Client: My target is DNA polymerase V subunit UmuD from Enterobacteriaceae: MGFHIPASDYAVERLSLDSRLIPRPTSTYIMQSAETIWRVGIMKDAMLVVDSAATPVDGSIVVCQLNDELRLKRLRFSPVRCIEDLNYPDRHQMLTSETLIMGVVTYIINDARSAELDDCPVI

The starting nanobody is: EVQVVESGGGLVQPGGSLRLSCAASGFTSPVGILLIGWYRQAPGNQHERVAIIYKHGNTNYPDSVKGRFTISRDNAKNTGYLQMNSLKSEDTAVYYCATKIPDEGGWLTKYWGQGTQVTVSS

Modelled complex:
């Protein structure tokens, strides 16, 4: 049994996150973060909105297929084209033909009510 | 339900060729198949990636098959292909197709096929 929206709700503009967050639904997908990445404010279990058609810029957070795993990295164009670890920017690797960028993370959605701050208090 | 089905395996002589197919069905996402990958496993070994192809055509191969294997895809048929040339006995393995496709809720999800046997021997 589904919920039916009463007719009176059609007279009021409804809040829609899809139209605000997902301008290209034919290239956009979501993923869940397996870990907390404190430096960029990603909590474990965060919903990551990823657009496979978005053009990355310097500093974009991208999804990469690396060694059969999906990894989040920061893309840099200057001084050289590389991908950086999100927690440790000194740890980087050059872009190669083995680096497959599967999209740009456009939104990070942390569930404020179910997320636990396991090991990094806000300072 | 999403299904991934491999075909085209078999017995072939060294130096021969085979073409594997990977057909995906039962998904509704308008994004389609973001990634098609071929993996292989010989008895006693771990899985080895042999080719991947991205939605827009970018490919990646390990050195062990580079120049001999070619991955391609037909997005209209939701099918990927692995052309394997100059086959060697060490290419003998079960070959698995894996796909990455958003599910009904938009979550990027990996789907494996059942595998197809490739045997290269005299």
């Amino acid at each position: 049994m589904g919920f039916h929206i009463p007719a009176s709700d059609y007279a009021v503009e409804r809040l829609s996150l899809d139209s605000r967050l997902i301008p290209r639904p034919t290239s956009t997908y979501i993923m869940q973060s397996a870990e907390t990445i404190w430096r960029v404010g990603i909590m474990k279990d965060a919903m990551l909105v990823v657009d496979s058609a978005a053009t990355p810029v310097d500093g974009s957070i991208v999804v990469c297929q690396l060694n059969d795993e999906l990894r989040l990295k920061r893309l840099r164009f200057s001084p050289v084209r590389c991908i950086e670890d999100l927690n440790y920017p000194d740890r980087h690797q050059m872009l190669t033909s083995e680096t497959l960028i599967m999209g740009v993370v456009t939104y990070i959605i942390n569930d404020a009510r179910s997320a636990e701050l396991d090991d990094c208090p806000v300072i | 339900e999403v299904q991934v089905v491999e075909s085209g395996g078999g017995l072939v002589q060294p130096g021969g060729s085979l073409r594997l197919s990977c057909a995906a069905s039962g998904f509704t996402s308008p994004v389609g198949i973001l990634l098609i990958g071929w993996y292989r496993q010989a008895p006693g070994n771990q899985h080895e990636r042999v080719a991947i192809i991205y939605k827009h055509g970018n490919t990646n191969y390990p050195d062990s098959v580079k120049g001999r294997f070619t991955i391609s895809r037909d997005n209209a048929k939701n099918t990927g292909y692995l052309q394997m040339n100059s086959l060697k006995s060490e290419d003998t393995a079960v070959y698995y197709c894996a796909t990455k496709i958003p599910d009904e809720g938009g979550w990027l999800t990996k789907y494996w096929g059942q595998g197809t046997q490739v045997t290269v021997s005299s």

Consultant: Every structure and effect discussed here comes from computational prediction, not measurement.

Client: In the first trial, how does the K100->R variant bind compared with the starting design?

Consultant: It is predicted to bind more tightly and becomes the parent, the design carried forward. In CDR3, lysine hydrogen-bonds to target Q65. Arginine keeps that bond, adds one to the backbone of target D68 and rests against target L70, perhaps because its broader tip reaches more partners.

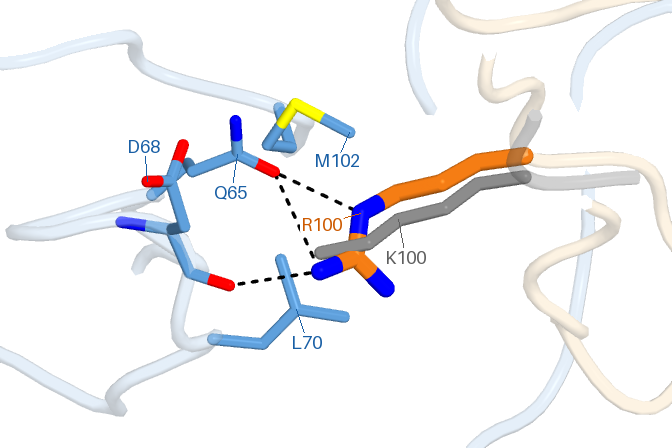
K100->R is shown with the old side chain gray, the new one orange, and target Q65, D68, L70 and M102 blue. Only one of the repeated predictions is pictured each time, with dashes for its possible hydrogen bonds; the text counts only contacts that most of the models share.

Client: Does L108->Y strengthen binding?

Consultant: No, predicted binding gets far weaker. This CDR3 leucine lies against target Y29 and forms a backbone hydrogen bond with target I30. The variant cannot be placed reliably, so I can only infer that the larger ring disrupts this pairing.

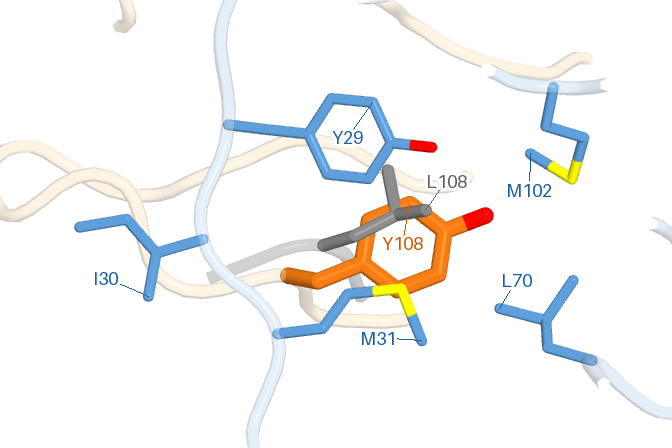
L108->Y is shown with target Y29, I30 and M31.

Client: Should I expect K55->Y to boost binding?

Consultant: No, expect a decline. The CDR2 lysine hydrogen-bonds to the backbone of target T26, whereas tyrosine finds no lasting partner. A contact gained between binder N60 and target E98 apparently fails to compensate.

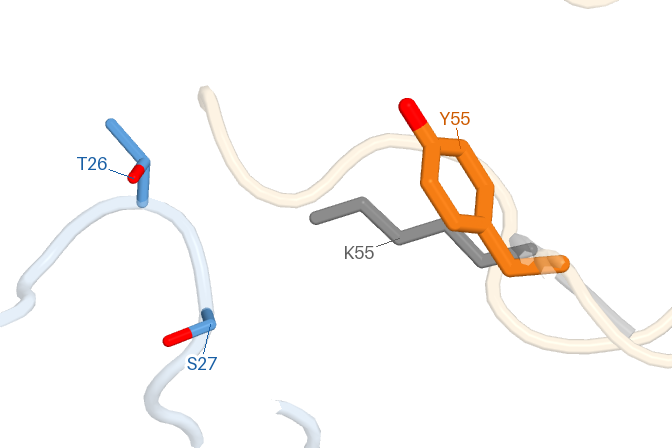
K55->Y is shown with target T26 and S27.

Client: Is P30->F a gain-of-binding mutation?

Consultant: No, it is predicted to be neutral. Both residues sit against target T26 from CDR1, so the larger ring finds no new partner, and binder V31 loses its own contact with that threonine. The parent stays.

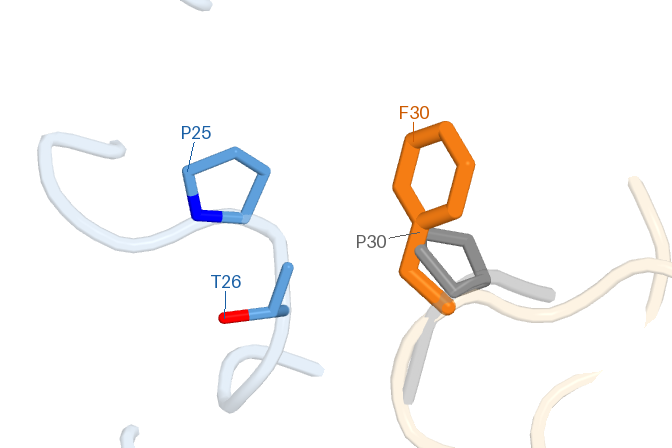
P30->F is shown with target P25 and T26.

Client: Is complex formation favoured or disfavoured by K55->R?

Consultant: Neither, according to the prediction, so lysine stays. Arginine trades the bond to target T26's backbone for one to target S52. A long, positive hydrogen-bond donor seems to serve with either partner.

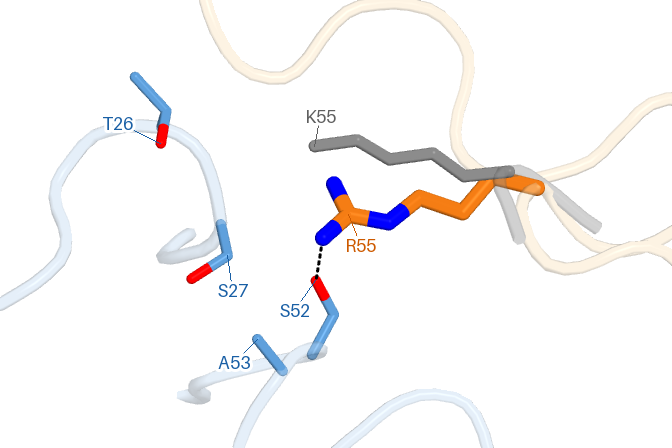
K55->R is shown with target T26, S27 and S52.

Client: Is binding impaired by V31->N?

Consultant: Yes, modelled binding is impaired. This CDR1 valine nestles against target T26 and S27. Asparagine keeps the S27 contact and bonds to the backbone of target T28, but leaves T26. The nonpolar fit may be worth more than the new bond.

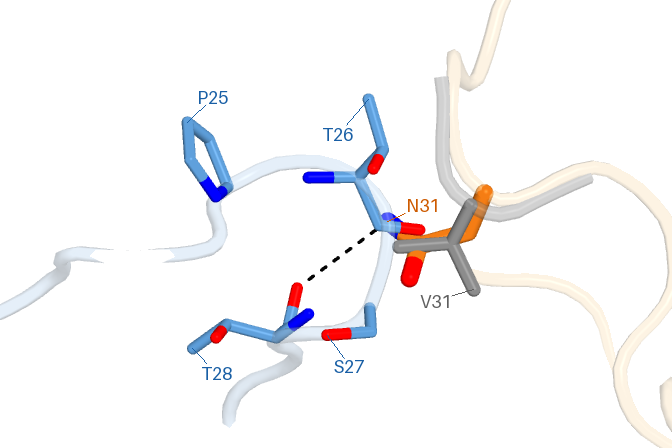
V31->N is shown with target T26, S27 and T28.

Client: How does I52->Q + P102->D compare with the parent?

Consultant: It is predicted to bind more weakly. In CDR2, isoleucine only grazes the target, while glutamine hydrogen-bonds to target Q65. In CDR3, aspartate keeps proline's contact with target Y29. Binder R49 and H56 gain contacts, but binder G106 and W107 lose their hold on target I30, and binder V31 leaves target T26. Those losses may dominate, though neither mutation can be blamed alone.

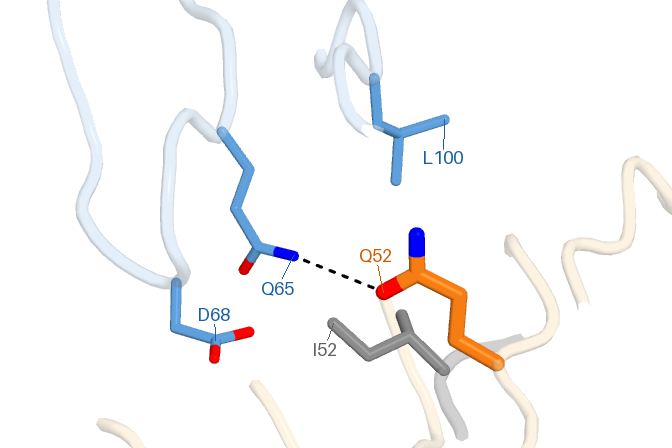
I52->Q is shown with target Q65, D68 and L100.

Client: Does V31->S strengthen binding?

Consultant: No, computed binding gets weaker. Serine hydrogen-bonds to the backbone of target T26 but gives up valine's packing against target T26 and S27. As with asparagine, a polar bond seems a poor exchange, possibly because it must displace bonds to water.

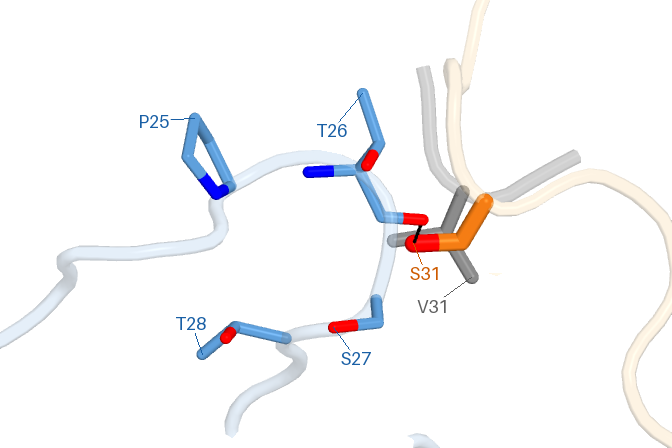
V31->S is shown with target T26, S27 and T28.

Client: Should I expect a boost from P102->I?

Consultant: No, expect a decline. Isoleucine touches target Y29 as proline does, and binder R49 gains a salt bridge to target D68, so the contacts don't explain it. Proline's rigid ring may help shape CDR3.

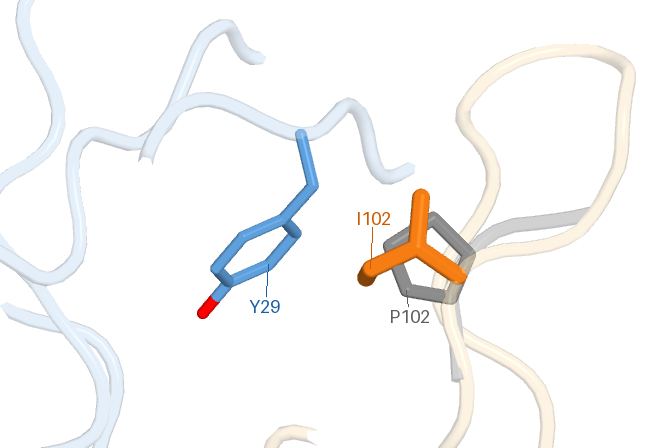
P102->I is shown with target Y29.

Client: Should L35->W be considered a gain-of-binding variant?

Consultant: No, it is predicted to lose a great deal of binding. This CDR1 leucine meets target M102, a natural hydrophobic partner. Tryptophan yields no trustworthy arrangement of the complex, plausibly because it is too bulky.

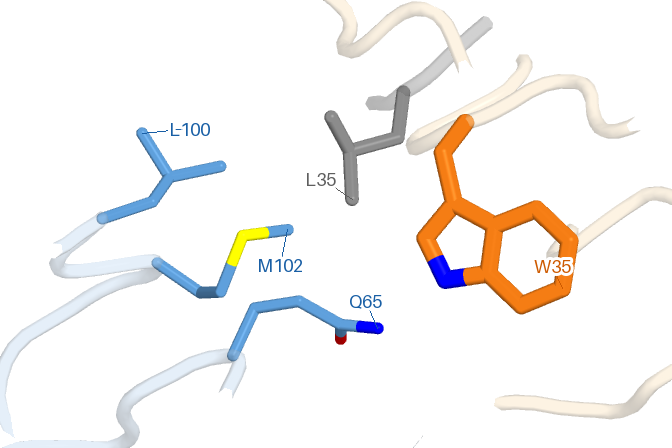
L35->W is shown with target Q65, L100 and M102.

Client: Does P30->N favour or disfavour complex formation?

Consultant: Neither; predicted formation is about the same, and the parent stays. Asparagine only brushes target T26, where proline packs, suggesting that proline's contact contributes little.

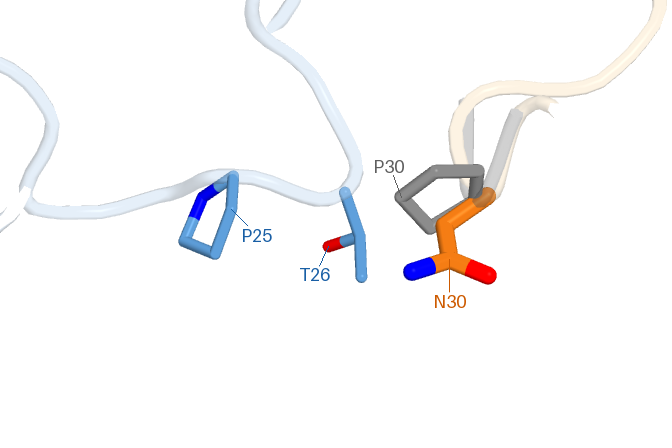
P30->N is shown with target P25 and T26.

Client: Is binding impaired by R100->D?

Consultant: No, it is preserved in the prediction. Aspartate loses arginine's bonds to target Q65 and D68 and scarcely reaches target L70, while binder Y39 also leaves D68. However, binder R49 forms a salt bridge with target D68, and binder I52 and N58 meet target Q65 and L100, respectively. These gains may offset the losses. The parent keeps arginine.

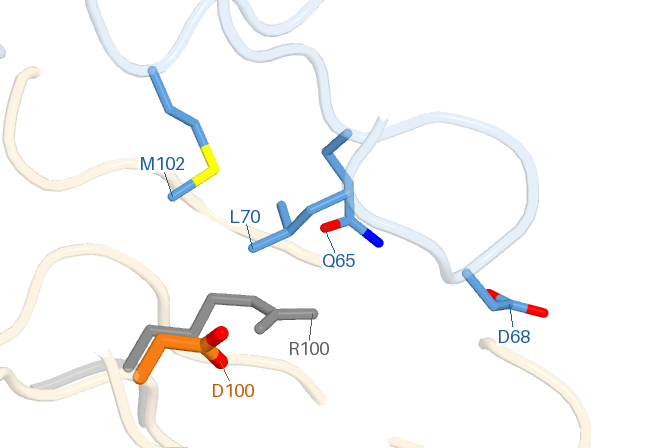
R100->D is shown with target Q65, D68 and L70.

Client: How does P30->L + T59->L bind compared with the parent?

Consultant: It is predicted to bind more tightly and becomes the new parent. Binder L30 rests on target T26 as proline does, and CDR2 position 59 has no persistent target contact before or after. Binder R49 gains a salt bridge to target D68, but that also appears in variants that don't improve. The contacts leave the gain unexplained, and neither mutation can take sole credit.

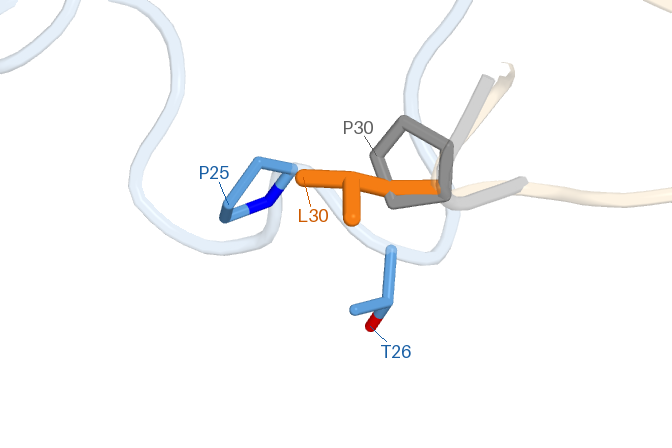
P30->L is shown with target P25 and T26.

Client: Does I52->E strengthen binding?

Consultant: Yes, it strengthens predicted binding and joins the parent. Where isoleucine only skims target Q65 and L100, glutamate packs against both and hydrogen-bonds to Q65. Binder L35 also gains contact with Q65, and binder N60 bonds to the backbone of target E98. Together these apparently outweigh the nearby negative charge of target D68, the loss of binder R49's salt bridge, and the withdrawal of binder L35 and Y54 from target L100.

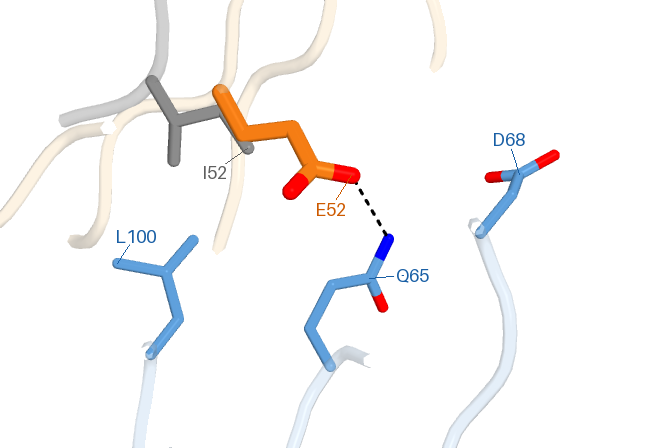
I52->E is shown with target Q65, D68 and L100.

Client: Should I expect E52->W + L59->Y to boost binding?

Consultant: No, expect little change, so the parent stays. Tryptophan keeps contact with target L100 but loses target Q65, while tyrosine hardly reaches target S97. Binder Y54 and N60 lose bonds to the target backbone, and binder L35 leaves Q65. In exchange, the like-charge pairing with target D68 disappears, binder R49's salt bridge returns, and binder L35 and Y54 regain target L100. These changes may cancel.

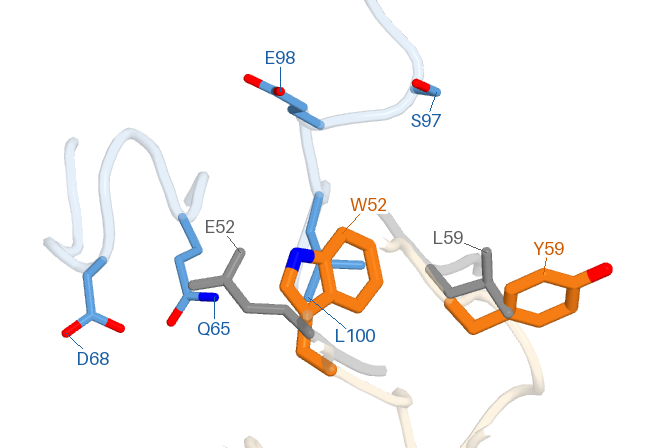
E52->W + L59->Y is shown with target Q65, D68, S97, E98 and L100.

Client: Which design is best overall?

Consultant: The one carrying P30->L + I52->E + T59->L + K100->R, which is predicted to bind far better than the start, with a confidently modelled interface: EVQVVESGGGLVQPGGSLRLSCAASGFTSLVGILLIGWYRQAPGNQHERVAEIYKHGNLNYPDSVKGRFTISRDNAKNTGYLQMNSLKSEDTAVYYCATRIPDEGGWLTKYWGQGTQVTVSS

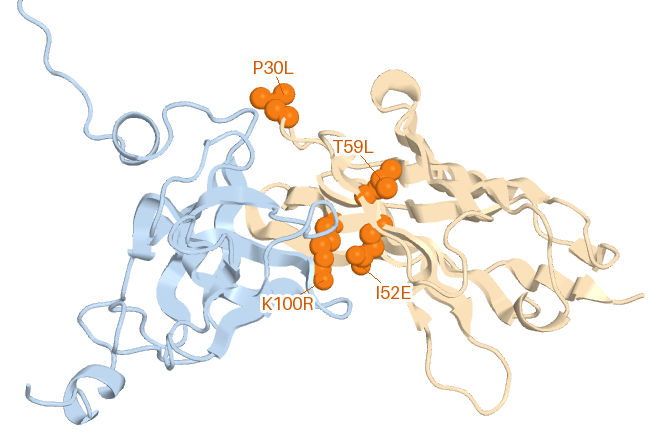
The final complex is shown with the target pale blue, the binder pale orange and the mutated side chains as orange spheres.

Client: What does this target want from a binder?

Consultant: The predictions favour a CDR3 whose G106 and L108 backbones pair with target I30, with binder W107 spread over target I30, M31, Q32 and M47. Binder L34, P102 and L108 gather around target Y29, binder L35 and Y54 cover target M102, and a small nonpolar residue at binder position 31 suits target T26 and S27.

Around target Q65, they favour hydrogen-bonding side chains: glutamate at binder position 52, and arginine over lysine at 100, although aspartate there does about as well. Binder position 55 accepts lysine or arginine, position 30 is tolerant, and the leucines at 30 and 59 are supported only as a pair.

They argue against bulky aromatics at binder positions 35 and 108 above all, and also against tyrosine at 55, small polar residues at 31 and replacing proline at 102.